The target is a TNase-like domain-containing protein from a viral metagenome.

Target sequence: MSAQVTTTNDELLNANSSVPFFNLKGHTCRAKVVHVYDGDTVHLVFEYLGHLFKWHARIAHVDTPELKTKNLEEKKLGYEVRDKLKELINEKIVDVVCLDFDKYGRVLTEITYNGTRVDKWLIDNGYAKLYEGKTKEKW

Starting minibinder: SKSKLRDELRRAIVGIGFSLFAQLIQEFGGNPRLFRAIARALEAFQDFMDSLEDADDDDEDDDDD

Here is the predicted structure of the unmutated complex.
Amino acid sequence: MSAQVTTTNDELLNANSSVPFFNLKGHTCRAKVVHVYDGDTVHLVFEYLGHLFKWHARIAHVDTPELKTKNLEEKKLGYEVRDKLKELINEKIVDVVCLDFDKYGRVLTEITYNGTRVDKWLIDNGYAKLYEGKTKEKW
Amino acid sequence: SKSKLRDELRRAIVGIGFSLFAQLIQEFGGNPRLFRAIARALEAFQDFMDSLEDADDDDEDDDDD
Repeated sequence: MSAQVTTTNDELLNANSSVPFFNLKGHTCRAKVVHVYDGDTVHLVFEYLGHLFKWHARIAHVDTPELKTKNLEEKKLGYEVRDKLKELINEKIVDVVCLDFDKYGRVLTEITYNGTRVDKWLIDNGYAKLYEGKTKEKW
Repeated sequence: SKSKLRDELRRAIVGIGFSLFAQLIQEFGGNPRLFRAIARALEAFQDFMDSLEDADDDDEDDDDD
């Protein structure tokens, strides 16, 4: 018996309401870091659909101290972490795995620079805490 | 709660907005002038959505005691 041929119509018939809205999940690319806003938020330039775009990106799996906070200790630490991340990756070419967008339109990303996962680097140096989109831990 | 509903609405706006830009890029991205317009609009959309975090983090409420 012949093998089943999969078509676009077959894919639609099998689809259901759990199909997500548009996202970049699964997109992998090389990107340039063109701006470091804080310890977990950067701007990336990478190709999508044949074109280079600038993207607001968040480093997934971590939370870093906020720059805009009334907590002065958190604010001080936030600037220190931002500066360390700038030293590591600003203006560098990195490897990126894209995940979902967050609620502020940032691309959640797993960033690797020279074989080092940046989220792991942040955690290992005490610059970030593990975060998966639930309650943020205090600083 | 109202903050949970707000978050869900923002996620929906993000998804719809990027879906629109994906369609525009697919249909018109090969035209250099239209691509430039699409890219500027995409950047503006991202800047706007990002600015909502600043508004959420801003504690300049006048309704404190």

All structures and outcomes here are computed rather than measured, so real binding may differ.

## Candidate 1: D7N/R10H

How does D7N/R10H change binding to the target?

Prediction: It leaves binding about as it is.

Both positions sit on the binder's first helix, against the target's loop residue K103. Neutral N7 trades the aspartate's salt bridge to that lysine for a hydrogen bond, while H10 keeps the arginine's contact with it and adds target Y104. The starting sequence remains the working design, on which the next swap is made.

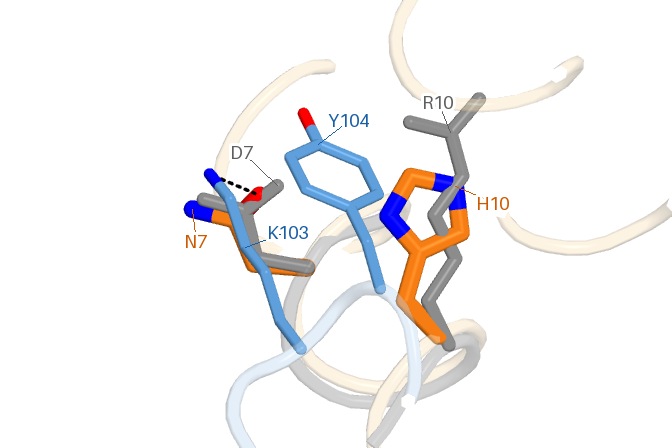
D7N/R10H beside target K103 and Y104, with old side chains in gray, new ones in orange and target residues in blue. Dashes in these pictures mark polar contacts in a single prediction; the text follows the consensus of the predictions, so the two can differ.

## Candidate 2: D7E

What does D7E do to affinity?

Prediction: Nothing discernible.

Glutamate carries the same charge as aspartate on a side chain one carbon longer, and it keeps both the packing and the salt bridge with target K103. The flexible lysine can probably accommodate either length. The swap is not kept.

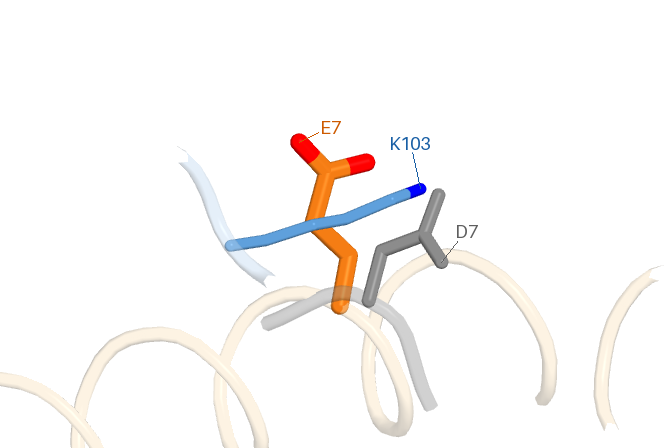
D7E next to target K103.

## Candidate 3: D57R

Is D57R likely to make the binder stickier?

Prediction: Yes, likely stickier.

On the binder's second helix, D57 has no lasting contact with the target, and R57 only grazes target E66 and K68. Replacing an acid near E66 may ease repulsion from this very acidic stretch of the binder. Contacts also shift elsewhere, with binder R10 and V14 reaching target Y104 as binder L52 lets go. D57R joins the working design.

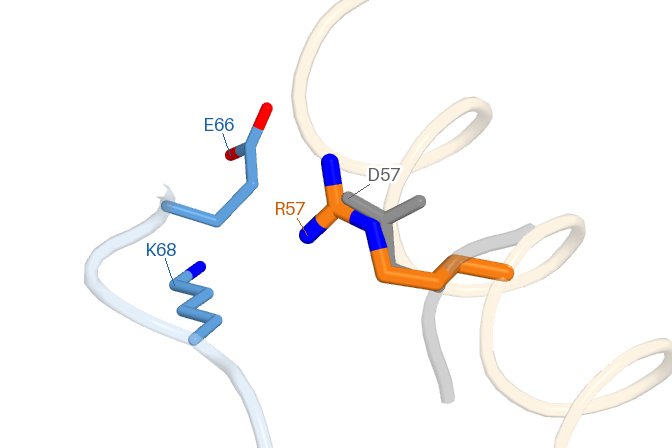
D57R with target E66 and K68.

## Candidate 4: L42M

Does L42M help, hurt or make no difference?

Prediction: It hurts.

Binder L42, on the second helix, rests against the target's strand residue F53. The longer, unbranched methionine reaches target W55 as well, but binder R10 and V14 lose their contacts with target Y104. Those distant losses may matter more than the local gain. The working design keeps leucine.

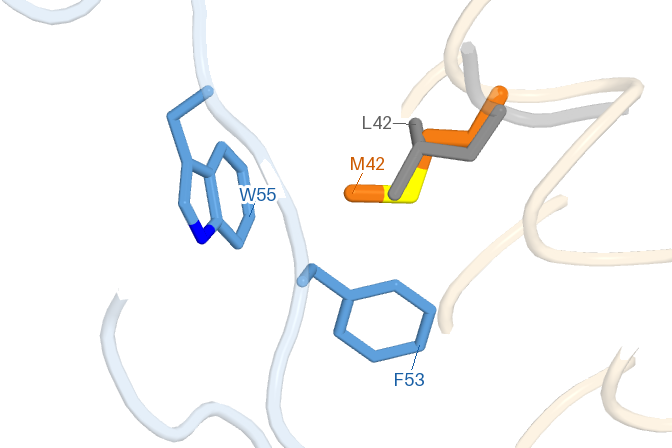
L42M beside target F53 and W55.

## Candidate 5: R10Q/A22T

Does R10Q/A22T make the complex less stable?

Prediction: Yes, it becomes less stable.

On the first helix, Q10 gains a hydrogen bond to the backbone of target K103 but loses the arginine's contact with target Y104, as does binder V14. T22 keeps alanine's contact with target F22 and adds a hydrogen bond to target Y48. Looser packing around Y104 may outweigh the new bonds, though neither swap can be blamed alone. Both are dropped.

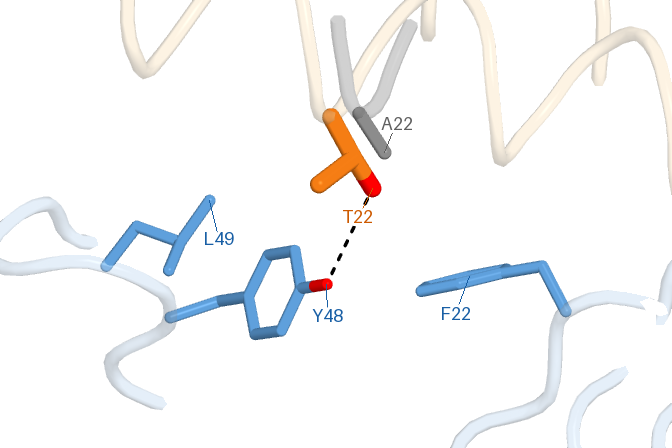
A22T among target F22, Y48 and L49.

## Candidate 6: F18N/R57V

What happens to binding with F18N/R57V?

Prediction: It erodes severely.

Binder F18, on the first helix, nestles among target F22, W55, F101 and G105, while binder R57 only brushes the target. The altered binder cannot be placed reliably, so its new contacts are unknown. Small, polar asparagine seems a poor match for that aromatic patch, but valine also removes the charge at position 57, and the effects cannot be separated. Neither swap is kept.

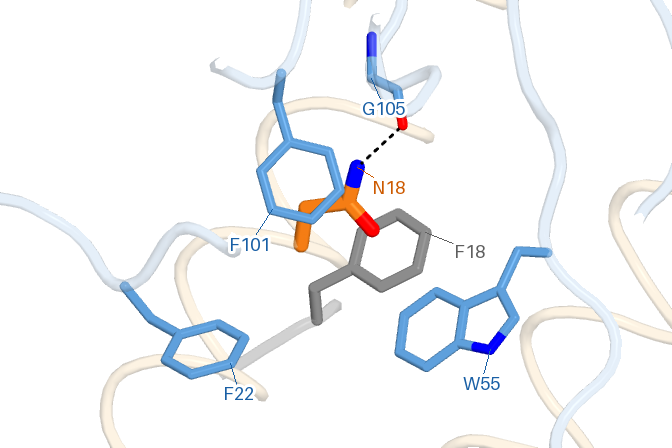
F18N with target F22, W55, F101 and G105.

## Candidate 7: G15R

How does G15R affect affinity?

Prediction: There is no discernible effect.

G15, on the first helix, has no side chain to offer the target. Arginine reaches target F21, while binder R57 ends up near the like charge of target K136. The added contact brings no apparent net benefit, and glycine stays.

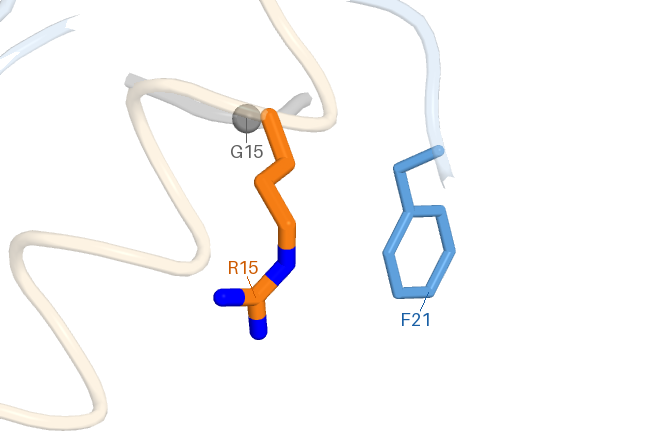
G15R next to target F21.

## Candidate 8: G29S/D61S

Should G29S/D61S make the binder stickier?

Prediction: No, it is likely unchanged.

G29, in the loop between the binder's helices, hydrogen-bonds to target H51 through its backbone. Serine preserves that bond, which needs no particular side chain, and adds packing on the histidine. Near the end of the second helix, position 61 only skims target K70 with either residue. The pair is set aside.

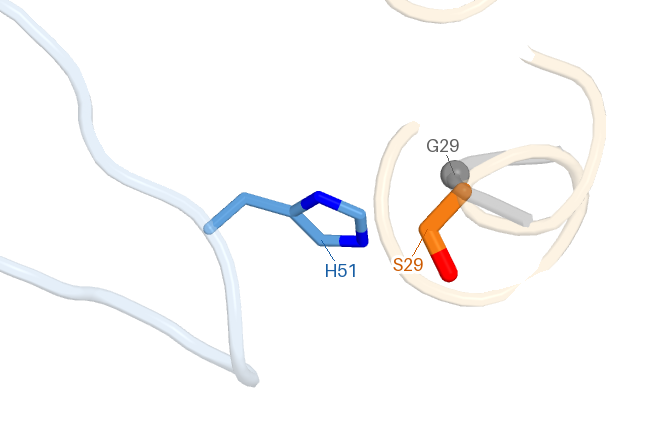
G29S beside target H51.

## Candidate 9: A22H

Is A22H helpful, harmful or neutral?

Prediction: Helpful.

The small A22 on the first helix touches only target F22. Histidine keeps that contact, extends to target L49 and hydrogen-bonds to target Y48. A ring with polar nitrogens seems to suit this mix of greasy side chains and a hydroxyl. Threonine also bonded to Y48 in a losing pair, so the wider packing may be part of the benefit. A22H is carried forward alongside D57R.

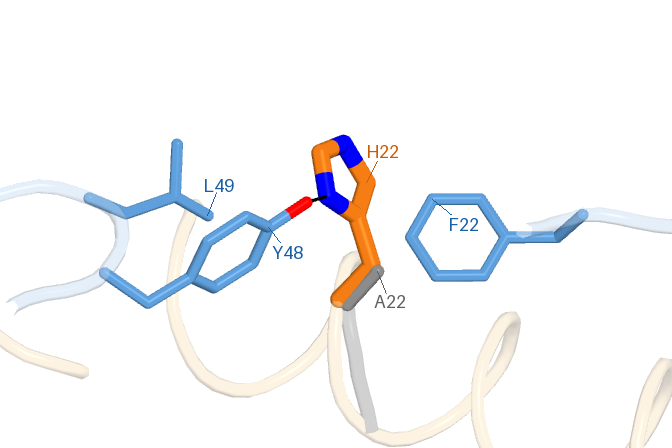
A22H among target F22, Y48 and L49.

## Candidate 10: D47L

Does D47L destabilize the association?

Prediction: Yes, it becomes less stable.

D47, on the second helix, lies just within reach of target H56. Leucine packs against that histidine, but the neighboring binder Q46 loses contact with target W55. The site may prefer a polar residue, since aspartate hydrogen-bonds to H56 in some of the models and leucine's side chain cannot. D47 stays.

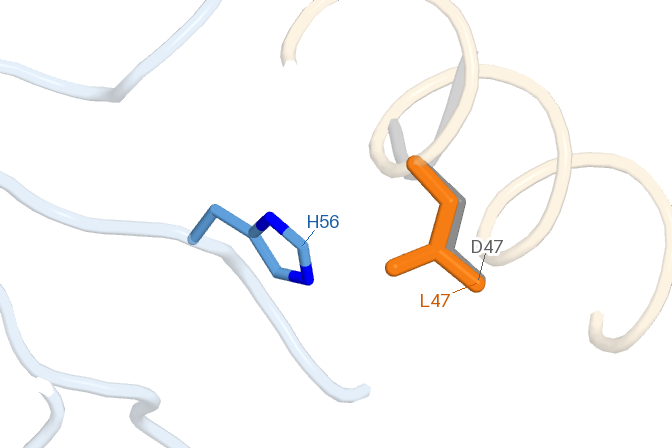
D47L next to target H56.

## Candidate 11: I25F

How does I25F alter binding?

Prediction: It erodes binding sharply.

I25, on the first helix, fits against target L49 and F53, whereas phenylalanine retains only F53. Binder A39 and L42 also come away from F53, and binder G29 loses its hydrogen bond to target H51. The bulky ring probably pries this end of the interface open, and new contacts around target F21 and F22 do not compensate. The swap is dropped.

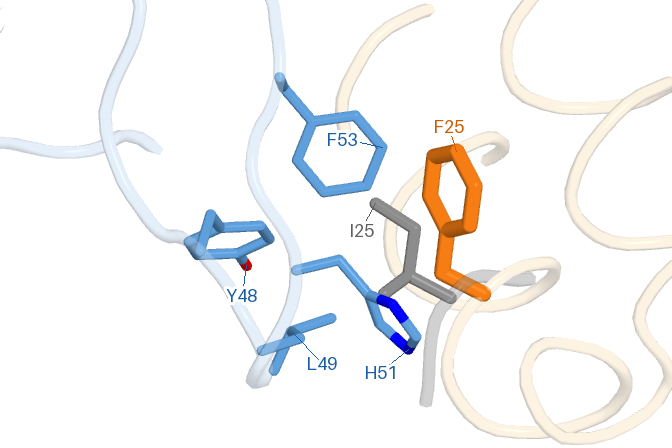
I25F with target Y48, L49, H51 and F53.

## Candidate 12: L42M/E53K

What is the effect of L42M/E53K on affinity?

Prediction: Affinity decreases.

On the second helix, M42 touches target F53 and W55, as leucine now does too. E53K turns a salt bridge with target R106 into a meeting of positive charges. Binder R10 and V14 also lose target Y104, and binder F18 loses target G105. Repulsion or loosened packing could contribute, but this pair isolates neither swap. Both are discarded.

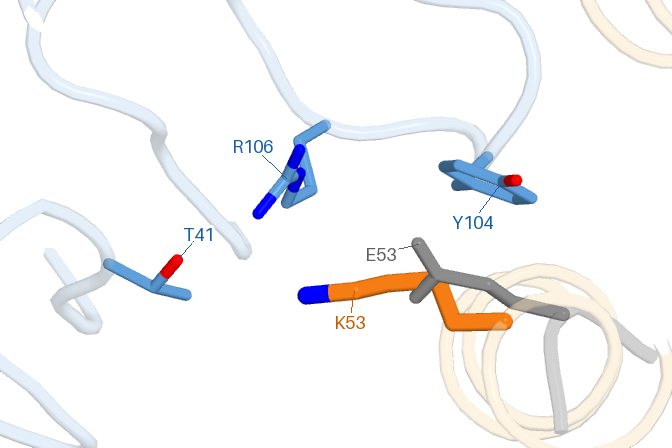
E53K near target T41, Y104 and R106.

## Candidate 13: I25V/L52I

Is the binder likely to be stickier with I25V/L52I?

Prediction: No, likely about the same.

The smaller V25 preserves isoleucine's contacts with target L49 and F53. On the second helix, I52 settles against target Y104, which leucine only grazed. The binder's own F21 gains target Y48, F53 and W55, while its H22 loses target L49. The packing seems to be merely redistributed, and the working design stands.

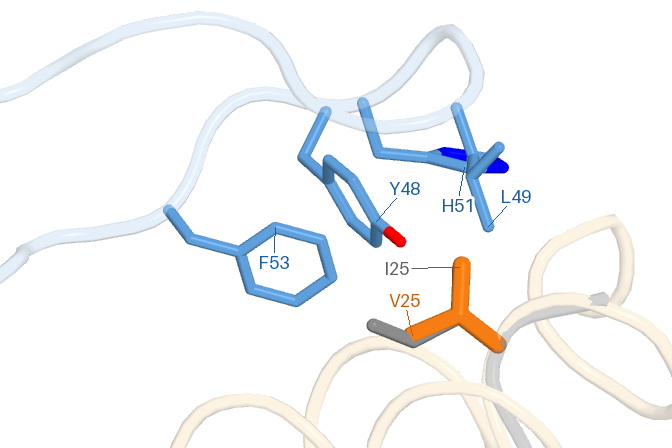
I25V among target Y48, L49, H51 and F53.

## Candidate 14: G15R/F18Y

Does G15R/F18Y help, hurt or come out neutral?

Prediction: Neutral.

Binder R15 again reaches target F21. Y18 keeps phenylalanine's contacts with target F22, F101 and G105, giving up W55 but gaining a hydrogen bond to the G105 backbone. Retaining an aromatic ring may be why the change is tolerated. Neither swap is adopted.

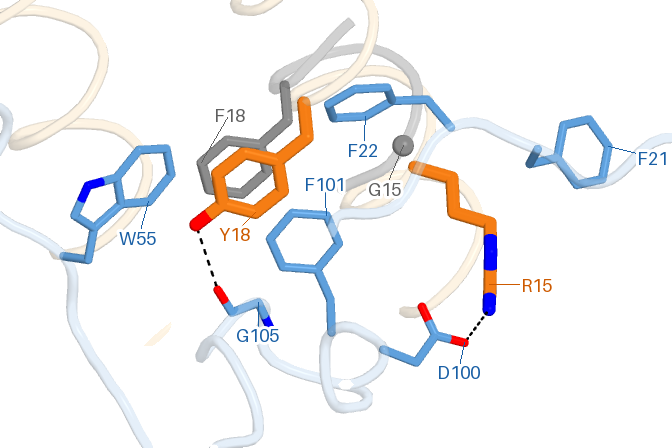
G15R/F18Y with target F21, F22, W55, F101 and G105.

## Candidate 15: L42M

With H22 in the binder, does L42M alone make the complex less stable?

Prediction: No, stability is about the same.

Leucine and methionine both contact target F53 and W55. Binder Q46 loses W55, but this time binder R10 and V14 hold on to target Y104. Methionine's cost thus appears to depend on the surrounding sequence, perhaps through that tyrosine. With nothing gained, L42 stays.

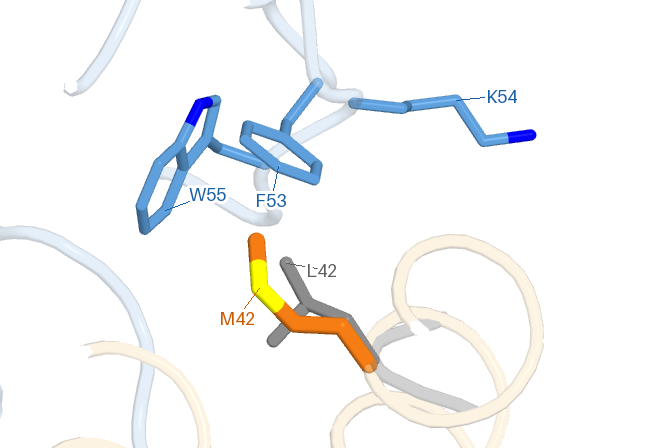
L42M beside target F53, K54 and W55.

## Candidate 16: Q26V

How does binding respond to Q26V?

Prediction: It stays much as it is.

Position 26, on the first helix, makes only glancing contact with target L49, whether it holds polar glutamine or hydrophobic valine. It probably lies too far toward the rim for the difference to count. The working design keeps Q26.

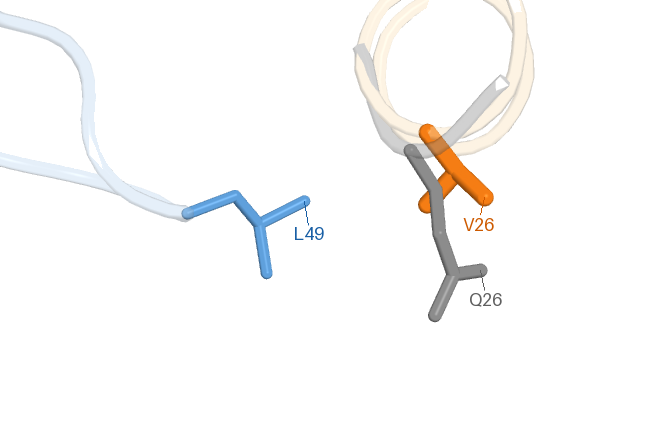
Q26V next to target L49.

## Candidate 17: F35I/D61E

What does F35I/D61E do to affinity?

Prediction: Affinity increases.

Early in the second helix, I35 rests on target H51 and F53, just as phenylalanine did. At the far end, E61 brushes target K70, where D61 had no consistent contact. A more compact side chain may fit better, or a longer acid may feel the lysine's charge, but the contacts do not settle it. Both swaps join the working design.

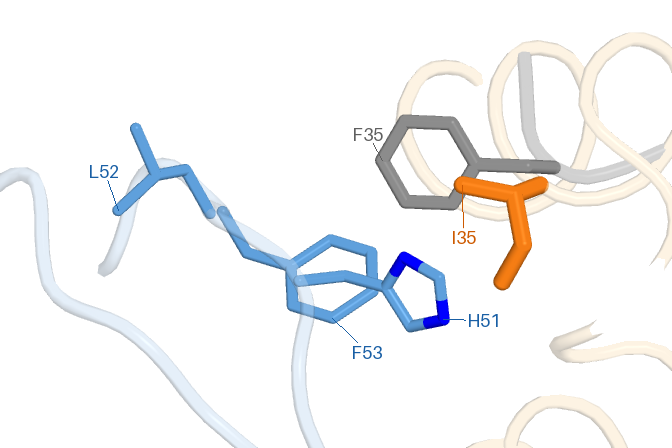
F35I beside target H51, L52 and F53.

## Candidate 18: F18M/H22M

Is F18M/H22M likely to make the binder stickier?

Prediction: No, likely less sticky.

Binder M18 keeps only target F101, losing the ring's contacts with F22, W55 and G105. Binder M22 touches target F22 and Y48 but lacks histidine's hydrogen bond and its contact with L49. Flexible methionines seem to cover this aromatic surface less well than rings, though each swap's share is unknown. Neither is kept.

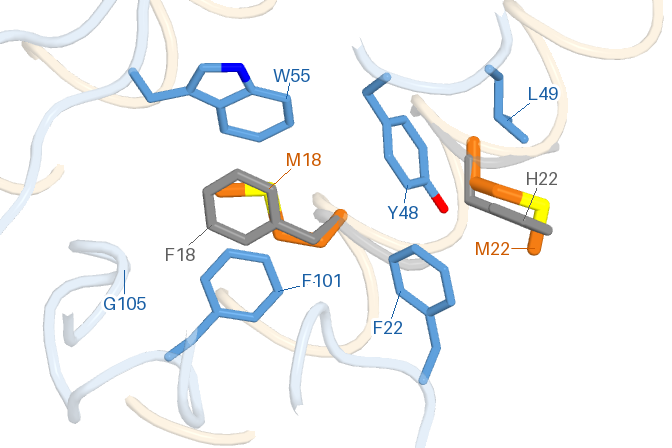
F18M/H22M among target F22, Y48, L49, W55, F101 and G105.

## Candidate 19: E53K

On its own, is E53K helpful, harmful or neutral?

Prediction: Neutral.

Lysine keeps glutamate's packing on target Y104, but target R106 loses its salt bridges to binder positions 50 and 53. Meanwhile binder D62 pairs with target K70 and binder R57 leans on target K68, which may compensate. The charge reversal is evidently not always costly, but E53 stays.

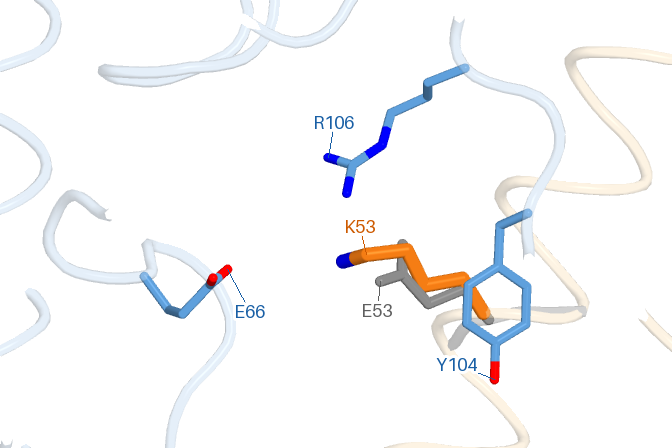
E53K near target E66, Y104 and R106.

## What this target wants

The best design carries A22H/F35I/D57R/D61E and is predicted to bind far better than the starting one.

Final sequence: SKSKLRDELRRAIVGIGFSLFHQLIQEFGGNPRLIRAIARALEAFQDFMDSLEDADRDDEEDDDD

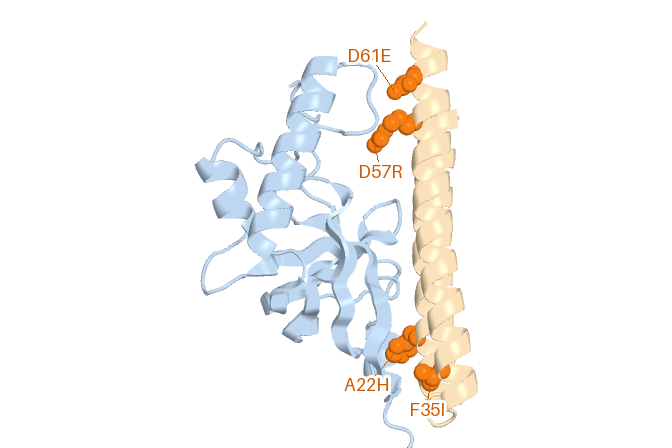
The final complex, with the target in pale blue, the binder in pale orange and the side chains of A22H/F35I/D57R/D61E as orange spheres.

The predictions favor a closely fitted hydrophobic center. Binder position 18 does best with an aromatic ring against target F22, W55 and F101, and position 22 with a histidine that both packs and hydrogen-bonds to target Y48. Around target F53, they favor branched aliphatic side chains: isoleucine or valine at binder position 25, leucine at 42 and isoleucine at 35, the last tested only together with D61E.

Around that center, the favored models keep binder R10 and V14 against target Y104, binder Q46 bonded to the target's strand backbone, and an aspartate at binder position 47. Arginine is preferred to aspartate at binder position 57, where it finally pairs with target E66. The salt bridges from binder D7 and E53 look more negotiable.

The predictions argue against a bulky ring at 25, leucine at 47, and combinations that remove the ring at 18. Methionine at 42 is neutral at best. More generally, they give little reason to add a contact if it displaces packing that is already in place.